# Reading a Nanobody Interface on CutA, One Mutant at a Time

The target is CutA, a divalent-cation tolerance protein from the Bacteroidota/Chlorobiota group; the sequence used here may be one domain of it.

Target sequence: MEKNQDLQIVFVTTNHYENASMMARNIISEQLAACCSVVPNVTSFYNWEEKLIENNEYMMIIKTTAEKLNDLENRIQQLHEYEIPEIIAIPASSVSLSYLNWMNRVLPSNDNNL

The binder is a nanobody, a single antibody domain that reaches its target through three loops, CDR1 to CDR3.

Starting design: QVQLVESGGGLVQVGGSLRLSCVVSGSFLIFKYMGWYRQAPGKRREMVADISYRGSANYAGSVKGRFTISRDNAKKTSYLQMNNVKPEDTGVYYCRLGRNTAYWGQGTQVTVSS

Here is the predicted structure of the unmutated complex.
Amino acid sequence: MEKNQDLQIVFVTTNHYENASMMARNIISEQLAACCSVVPNVTSFYNWEEKLIENNEYMMIIKTTAEKLNDLENRIQQLHEYEIPEIIAIPASSVSLSYLNWMNRVLPSNDNNL
Amino acid sequence: QVQLVESGGGLVQVGGSLRLSCVVSGSFLIFKYMGWYRQAPGKRREMVADISYRGSANYAGSVKGRFTISRDNAKKTSYLQMNNVKPEDTGVYYCRLGRNTAYWGQGTQVTVSS
């Protein structure tokens, strides 16, 4: 496992598979993320207008780099159907070398593109 | 499940007015756009108007100046005020929630008579 300071895991929820799929296709093709997984059947609990709400959703798990985070967020904000989407990033502390090498090939840094 | 219920359709004389309503149920999530589309006999479904959560409205050129869309976010309701109606406004009017993977109502008939 390689110690990592750059890999980011970004969670985004949405209400419909087609929304998740459309966002995933755009962020991958635009090189804002290396990989996006869509997890179905996520049950979300929260309060809305003084009611406890239980809802089925889809969770996007996005793998990207810290350099891409701001552009990724802006793009998801544009594409997302919600006015206030859930977008949460966490750093990966370590990553396998082979996966890191693959990520760097598919999602090169702007510095490496010079 | 998201459900959209249209009401207010019916018969209206040329030059008259009609107000359509659409109530969204089963969703508490804040969607960016609510809208209205229509389908005349033998034609494709076309956009009439949509409105953002913050109140920015867009109109088809054929209805601009005659129709007004509004949105009550607390009631999760959109309204289409149809003024100075014309025979070409006849059709089934569909409520829409979202843009990319939109939810649709069942439609309400509007018939403009001379």
């Amino acid at each position: 496992m390689e110690k990592n300071q750059d890999l980011q895991i970004v969670f985004v929820t949405t209400n419909h598979y087609e929304n998740a799929s459309m966002m995933a296709r755009n962020i991958i093709s635009e090189q804002l993320a290396a990989c996006c997984s869509v997890v179905p059947n996520v049950t979300s609990f929260y309060n809305w207008e003084e009611k406890l709400i239980e809802n089925n959703e889809y969770m996007m798990i996005i793998k990207t780099t810290a350099e891409k985070l701001n552009d990724l967020e802006n793009r998801i904000q544009q594409l997302h159907e919600y006015e206030i989407p859930e977008i949460i990033a966490i750093p990966a502390s370590s990553v396998s070398l082979s996966y890191l090498n693959w990520m760097n090939r598919v999602l090169p840094s702007n510095d490496n593109n010079l | 499940q998201v459900q959209l219920v249209e009401s207010g359709g019916g018969l209206v004389q040329v030059g008259g007015s009609l107000r359509l309503s659409c109530v969204v149920s089963g969703s508490f999530l804040i969607f960016k756009y609510m809208g209205w589309y229509r389908q005349a006999p033998g034609k494709r479904r076309e956009m009439v108007a949509d409105i953002s959560y913050r109140g920015s409205a867009n109109y088809a050129g054929s209805v601009k100046g005659r129709f007004t869309i509004s949105r009550d976010n607390a009631k999760k309701t959109s309204y289409l005020q149809m003024n100075n109606v014309k025979p070409e406004d006849t059709g089934v009017y569909y409520c829409r929630l979202g843009r990319n993977t939109a939810y649709w109502g069942q439609g309400t008939q509007v018939t403009v008579s001379s």

Structures and binding effects here are all computed, not measured. Residues are numbered straight along each chain. Each mutant is built on the best design so far, and its mutations are carried forward only if it is predicted to bind better.

The starting design is modelled around the target loop running from His80 to Glu83. In CDR1, binder Phe31 packs on target Asn15, Glu81 and Tyr82, while Lys32 hydrogen-bonds through its side chain to the backbone of Gln77 and His80. Ile30 lies on Trp48 and Glu83, and Leu29 on Tyr82. From CDR2, Tyr53 packs on Glu83. In CDR3, Thr101 meets Glu18 and Asn19 on a target helix, and Tyr103 packs on His16.

## 1. Positions 29 and 103

If leucine 29 to tyrosine and tyrosine 103 to threonine are made together, the binder is predicted to bind the target equally well. The best design so far stays as it is. In CDR1, Leu29 packs on target Tyr82; Tyr29 keeps that contact and adds packing and a hydrogen bond to Glu57. In CDR3, Tyr103 packs on His16, whereas Thr103 has no steady contact. The gain at one position may offset the loss at the other, though Arg54 also loses its salt bridge with Glu83.

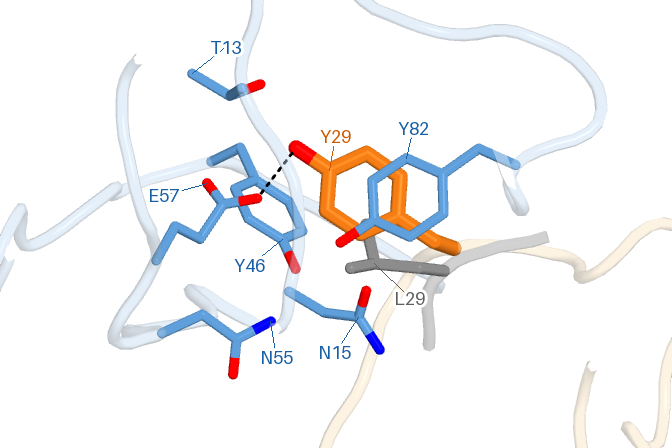
Leucine 29 to tyrosine, with the old side chain gray, the new one orange and target residues, including Glu57 and Tyr82, blue. Dashes in these pictures mark polar contacts in a single prediction; the text goes by what most predictions agree on, which may be fewer bonds.

## 2. Positions 30, 101 and 103

On this prediction, isoleucine 30 to alanine, threonine 101 to arginine and tyrosine 103 to serine would together make binding weaker. The mutant is set aside. Ile30 packs on target Trp48 and Glu83, Thr101 packs on Glu18 and hydrogen-bonds to Asn19, and Tyr103 covers His16. The model gives no reliable placement for the replacements. Alanine is probably too small to fill isoleucine's place against Trp48, but the three effects cannot be separated.

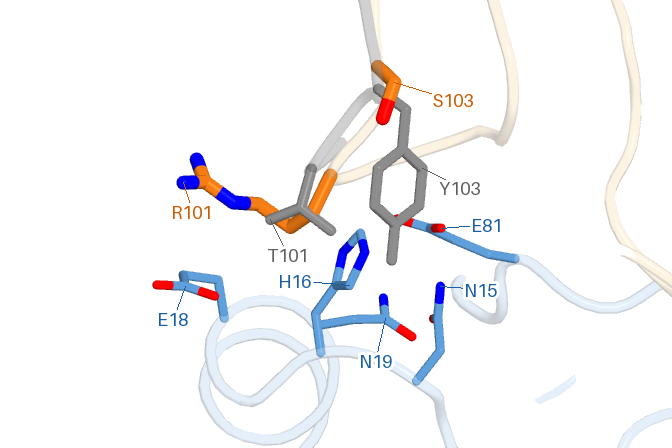
Threonine 101 to arginine and tyrosine 103 to serine, near target His16, Glu18 and Asn19.

## 3. Positions 29 and 53

Leucine 29 to aspartate with tyrosine 53 to phenylalanine: the pair seems, in the model, to hurt binding. The best design so far is unchanged. Leu29 packs on target Tyr82, and Tyr53, in CDR2, packs on Glu83. Neither new side chain is placed with confidence. A charged aspartate is likely a poor substitute for leucine against an aromatic ring, while phenylalanine differs from tyrosine only by a missing hydroxyl. Which change matters more remains open.

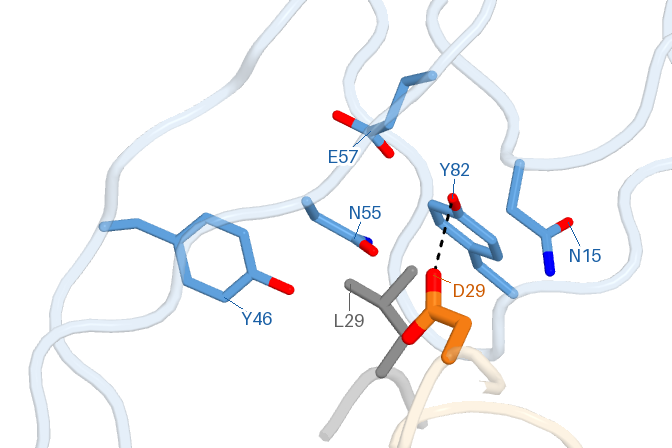
Leucine 29 to aspartate, near target Tyr46, Glu57 and Tyr82.

## 4. Positions 32, 53 and 99

Engineered into the best design so far, the lysine 32 to serine, tyrosine 53 to valine and arginine 99 to leucine mutations are predicted to loosen binding to the target. They are not kept. Lys32 reaches the backbone of target Gln77 and His80 and packs along Glu81, Tyr82 and Glu83. Serine is probably too short to span that distance. Tyr53 packs on Glu83, and Arg99 bonds to Glu81 through its own backbone, so its side chain's role is unclear. The mutant's contacts cannot be read reliably.

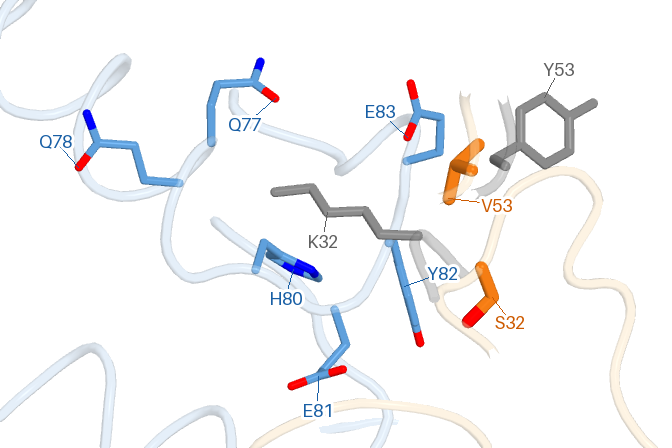
Lysine 32 to serine and tyrosine 53 to valine, laid onto the earlier design's pose, near target Gln77, His80 and Glu83.

## 5. Positions 30 and 103

If isoleucine 30 to methionine and tyrosine 103 to phenylalanine are made, the binder is predicted to bind the target better. This mutant becomes the best design so far. Ile30 packs on target Trp48 and Glu83; Met30 packs on Tyr46, Trp48 and Tyr82 and keeps the backbone pairing with Glu83. Phe103 still packs on His16. Methionine's longer nonpolar chain may suit this aromatic patch, but the two mutations arrive together and share any credit. Elsewhere, Asn100 gains a hydrogen bond to the backbone of Gln78, and Thr101 now packs on Met22.

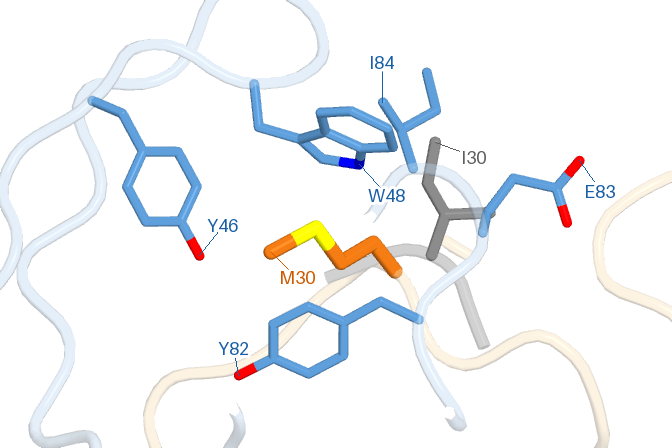
Isoleucine 30 to methionine, near target Tyr46, Trp48 and Tyr82.

## 6. Positions 30 and 32

On this prediction, methionine 30 to proline and lysine 32 to arginine would make binding much weaker. The mutant is dropped. Met30 packs on target Tyr46, Trp48 and Tyr82 while its backbone pairs with Glu83; Lys32 bonds to the backbone of Gln77 and His80. Neither replacement has a trustworthy placement. Proline's rigid ring may disturb the backbone pairing. Arginine keeps the positive charge, so charge alone does not secure binding here.

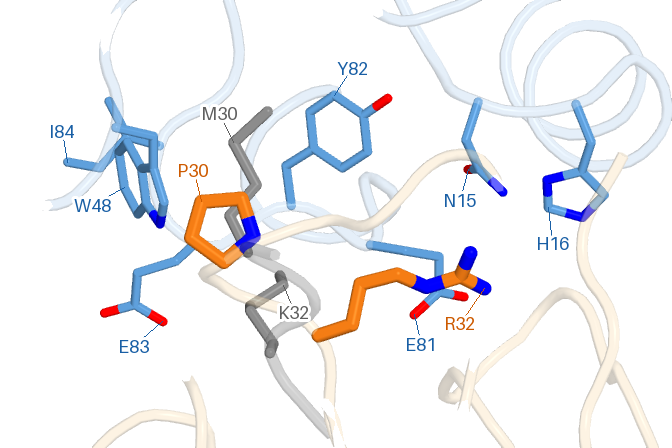
Methionine 30 to proline and lysine 32 to arginine, laid onto the earlier design's pose, near target Trp48, Glu81 and Glu83.

## 7. Positions 29, 31 and 100

Leucine 29 to glycine, phenylalanine 31 to methionine and asparagine 100 to aspartate: together they seem, in the model, to help binding. All three are carried forward. Yet Leu29 gives up packing on target Trp48 and Ile53, and Met31 keeps Glu81 and Tyr82 but not Asn15. Asp100 loses side-chain hydrogen bonds to the backbone of Gln78 and Leu79, and brings a negative charge near Glu81, although its backbone still bonds there. New packing by Phe28 on Tyr46, Met30 on Ile84 and Phe103 on Asn15 may compensate. The contacts do not show which mutation helps.

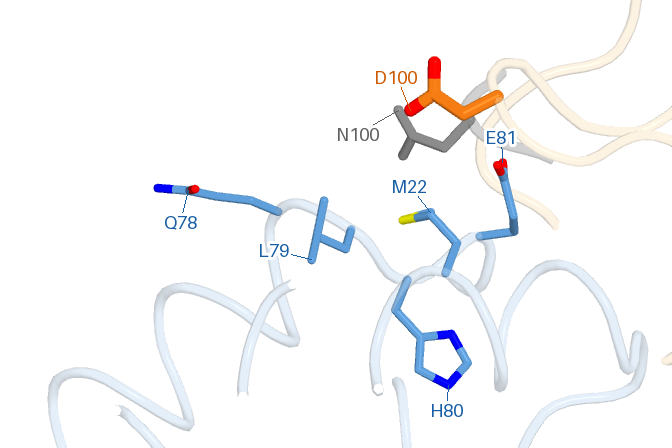
Asparagine 100 to aspartate, near target Gln78, Leu79 and Glu81.

## 8. Positions 31, 53 and 98

Engineered into the best design so far, the methionine 31 to arginine, tyrosine 53 to phenylalanine and glycine 98 to asparagine mutations are predicted to loosen binding to the target greatly. None is kept. Met31 packs on target Glu81 and Tyr82, Tyr53 on Glu83, and Gly98 only grazes Glu81. The new side chains have no dependable positions. Asparagine may add unwelcome bulk where glycine leaves room, but the loss cannot be assigned to one position.

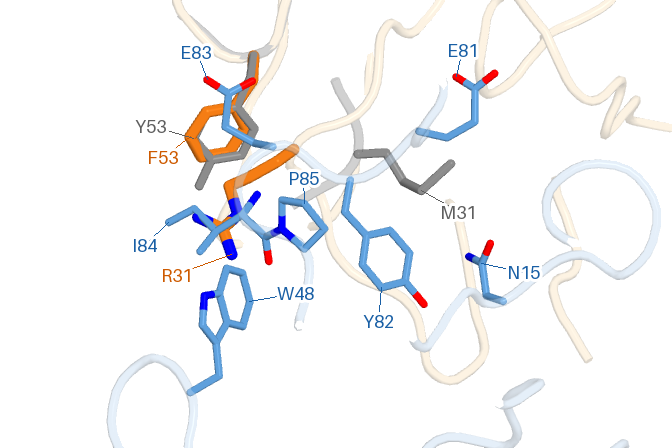
Methionine 31 to arginine and tyrosine 53 to phenylalanine, laid onto the earlier design's pose, near target Glu81, Tyr82 and Glu83.

## 9. Positions 28 and 101

If phenylalanine 28 to tryptophan and threonine 101 to asparagine are made, the binder is predicted to bind the target much worse. The best design so far stands. Trp28 keeps the packing on target Tyr46 and Tyr82 and even adds a hydrogen bond to Tyr46. Thr101 packs on Glu18, Asn19 and Met22 and bonds to Asn19 and Glu81; Asn101 retains only Glu18, by packing and a bond to its backbone. Lost contacts at position 101 may therefore explain much of the drop.

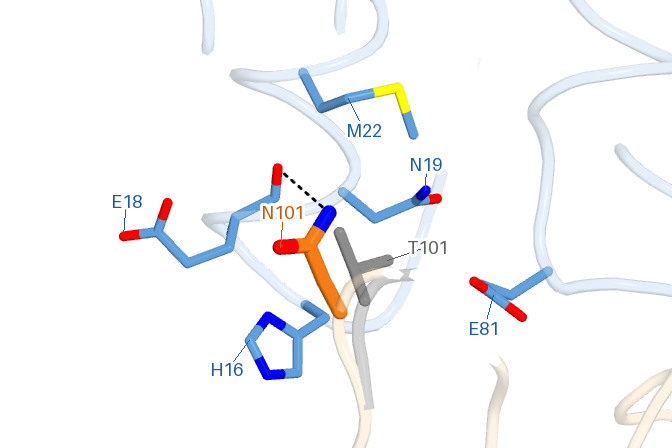
Threonine 101 to asparagine, near target Glu18, Asn19, Met22 and Glu81.

## 10. Positions 28 and 29

On this prediction, phenylalanine 28 to isoleucine and glycine 29 to tryptophan would make binding weaker. The pair is not adopted. Phe28 packs on target Tyr46 and Tyr82, while Ile28 merely brushes Asn15. Gly29 has no steady contact, and Trp29 gains packing on Trp48. Ser27 also picks up contacts with Glu54 and Asn55. Losing the aromatic ring at position 28 may outweigh these gains.

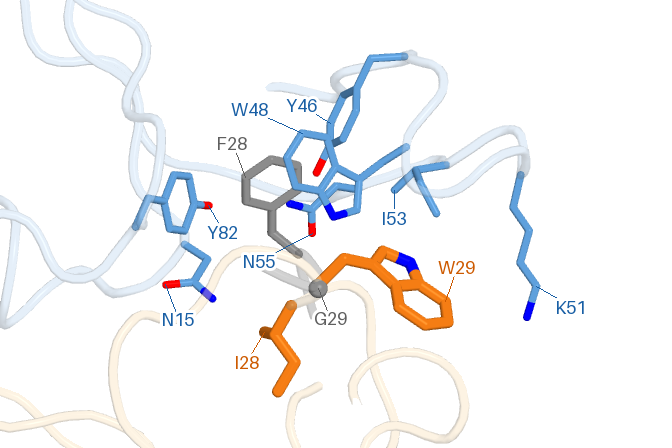
Phenylalanine 28 to isoleucine and glycine 29 to tryptophan, near target Tyr46, Trp48 and Tyr82.

## 11. Positions 30, 32 and 98

Methionine 30 to asparagine, lysine 32 to glutamine and glycine 98 to arginine: as modelled, the trio seems to hurt binding badly. It goes no further. Met30 packs on target Trp48 and Ile84, Lys32 bonds to the backbone of Gln77 and His80, and Gly98 sits lightly by Glu81. No replacement is placed reliably. Polar asparagine is probably a weaker partner than methionine for this nonpolar surface, though the other two mutations may contribute.

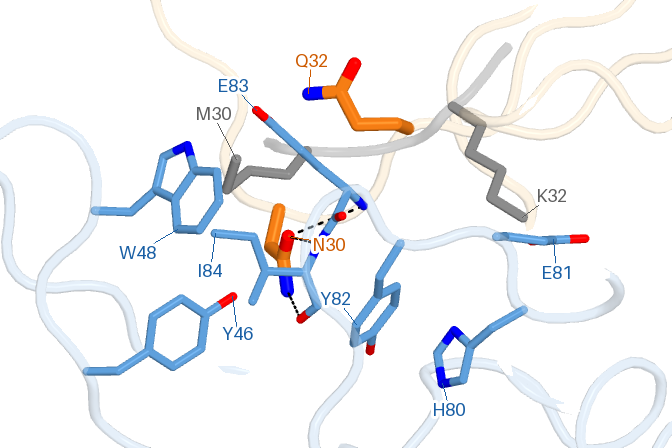
Methionine 30 to asparagine and lysine 32 to glutamine, near target Trp48, His80, Glu81 and Ile84.

## 12. Positions 53 and 103

Engineered into the best design so far, the tyrosine 53 to arginine and phenylalanine 103 to aspartate mutations are predicted to loosen binding to the target severely. Both are discarded. Tyr53 packs on target Glu83, and Phe103 packs on Asn15 and His16. The model is unsure where either new side chain goes. Aspartate lacks the broad ring that covers His16, which may be costly. Arginine's charge opposite Glu83 does not rescue the pair.

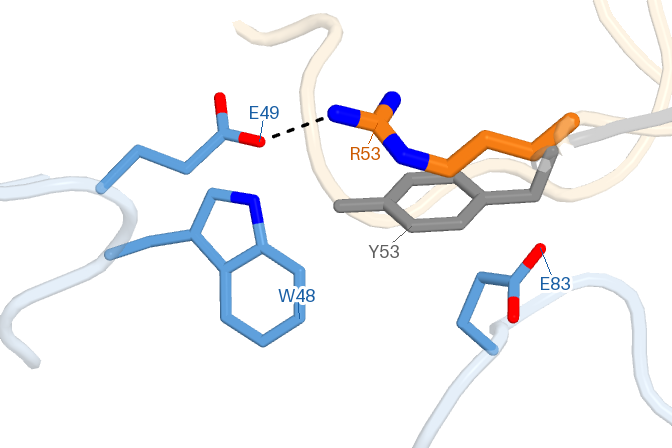
Tyrosine 53 to arginine, near target Trp48, Glu49 and Glu83.

## 13. Positions 31 and 103

If methionine 31 to phenylalanine and phenylalanine 103 to tyrosine are made, the binder is predicted to bind the target much worse. The best design so far remains in place. Phe31 keeps target Glu81 and Tyr82 and regains Asn15; Tyr103 keeps Asn15 and His16 and adds hydrogen bonds to Asn15. Against this, Phe28 loses Tyr46 and Thr101 loses Met22. These contacts do not account for so large a drop.

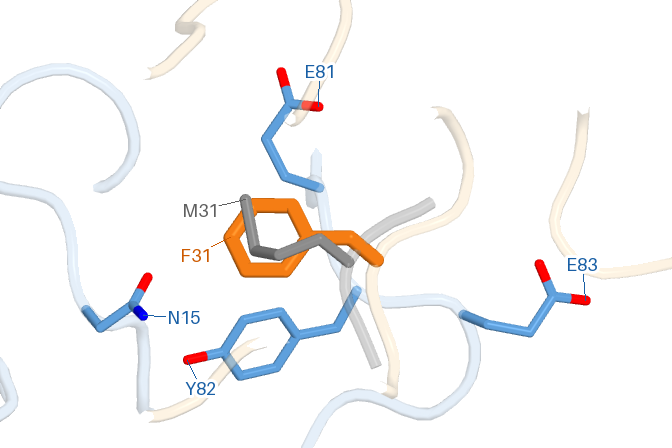
Methionine 31 to phenylalanine, near target Asn15, Glu81 and Tyr82.

## 14. Positions 29 and 101

On this prediction, glycine 29 to arginine and threonine 101 to glutamate would make binding much weaker. The mutant is rejected. Gly29 has no steady contact to lose, but Thr101 packs on target Glu18, Asn19 and Met22 and bonds to Asn19 and Glu81. The new side chains have no confident positions. Glutamate's negative charge is likely unwelcome between Glu18 and Glu81, although arginine 29 may also play a part.

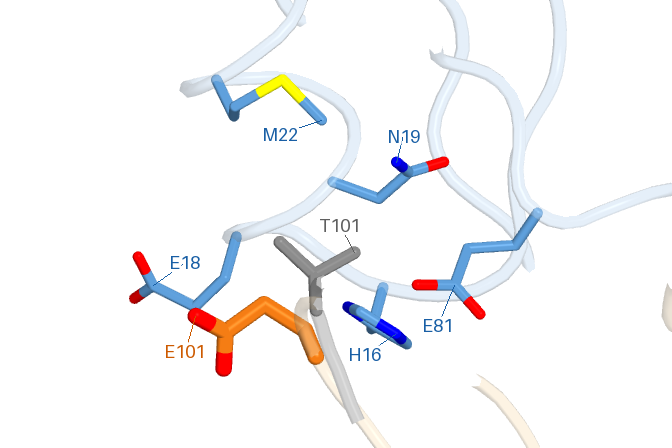
Threonine 101 to glutamate, near target Glu18, Asn19 and Glu81.

## 15. Positions 28 and 53

Phenylalanine 28 to tyrosine with tyrosine 53 to proline: the pair seems, in the model, to hurt binding strongly. Neither is kept. Phe28 packs on target Tyr46 and Tyr82, and Tyr53 on Glu83. The mutant offers no reliable contacts to compare. Tyrosine preserves the ring at position 28, whereas proline removes the one at position 53, so the latter may be the costlier change.

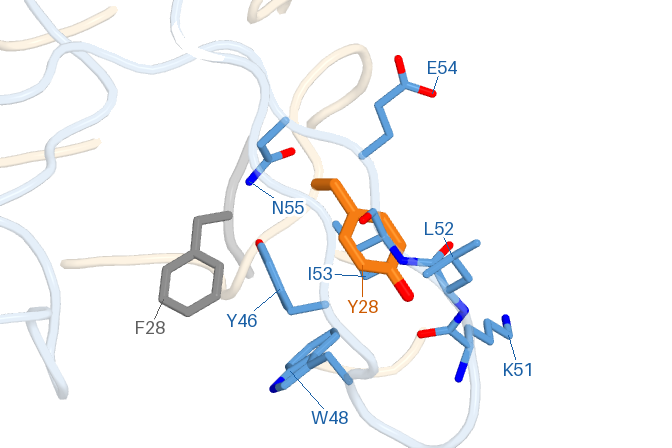
Phenylalanine 28 to tyrosine, laid onto the earlier design's pose, near target Tyr46, Trp48 and Asn55.

## 16. Positions 29 and 31

Engineered into the best design so far, the glycine 29 to leucine and methionine 31 to tyrosine mutations are predicted to tighten binding to the target. Both are carried forward. Leu29, like Gly29, makes no steady contact. Met31 packs on target Glu81 and Tyr82; Tyr31 keeps both, packs on Asn15 and hydrogen-bonds to it, while Phe103 lets go of Asn15. Tyrosine's combination of ring and hydroxyl may explain the gain, though leucine's share is untested.

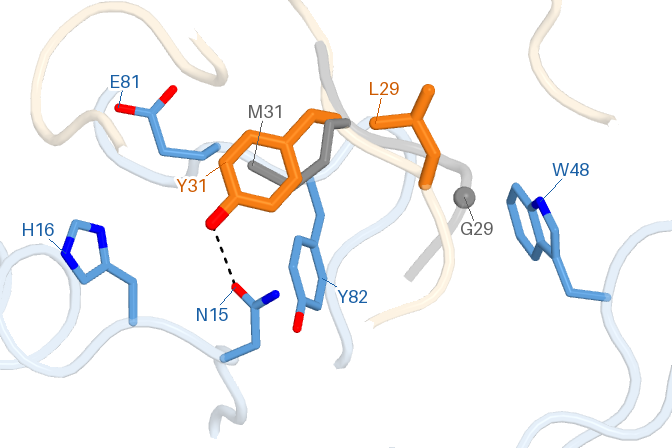
Glycine 29 to leucine and methionine 31 to tyrosine, near target Asn15, Glu81 and Tyr82.

## The final design

The last mutant is the best overall, and it is predicted to bind far better than the starting design. Its modelled interface carries moderate confidence. It differs from the start by Met30, Tyr31, Asp100 and Phe103; Leu29 is back to its original identity.

Final design: QVQLVESGGGLVQVGGSLRLSCVVSGSFLMYKYMGWYRQAPGKRREMVADISYRGSANYAGSVKGRFTISRDNAKKTSYLQMNNVKPEDTGVYYCRLGRDTAFWGQGTQVTVSS

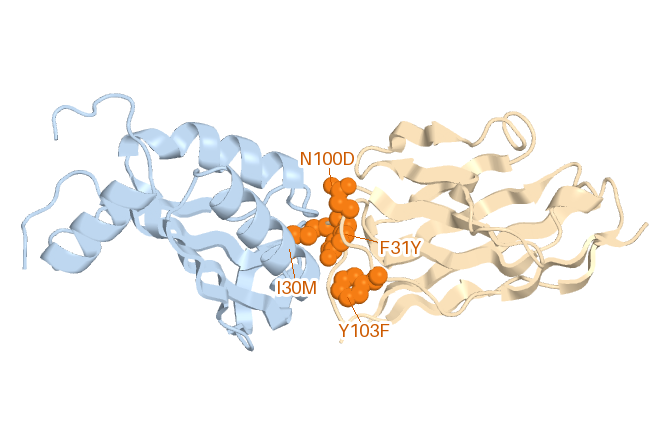
The whole final complex, with the target pale blue, the binder pale orange and the side chains that differ from the start shown as orange spheres.

## What this target wants from a binder

The predictions favor a CDR1 that grips the loop from His80 to Glu83. Position 30 favors a long nonpolar side chain against Trp48: methionine appears in a better design, while alanine, proline and asparagine appear only in worse ones. Position 31 favors tyrosine, which meets Asn15, Glu81 and Tyr82; arginine fares badly in company. Lysine 32 is best kept, since serine, arginine and glutamine all sit in losing mutants.

Tyrosine 53, against Glu83, and threonine 101, between the helix and Glu81, are also best left alone. Every replacement tried at either position falls in a worse mutant, though never by itself. Phenylalanine 28 likewise has no successful substitute. At position 103, an aromatic ring over His16 looks useful, but the evidence is mixed: threonine costs nothing overall in one pairing, and tyrosine appears in a much worse one.

Position 29 is more tolerant, accepting leucine or glycine, but its charged variants coincide with losses. Glycine 98 is safest unchanged. Aspartate 100 is carried in a better group despite lying near Glu81, so its own value is unknown. Overall, the predictions advise against adding negative charge beside Glu18 and Glu81, trimming the side chains that cover Trp48, or disturbing several contact positions at once.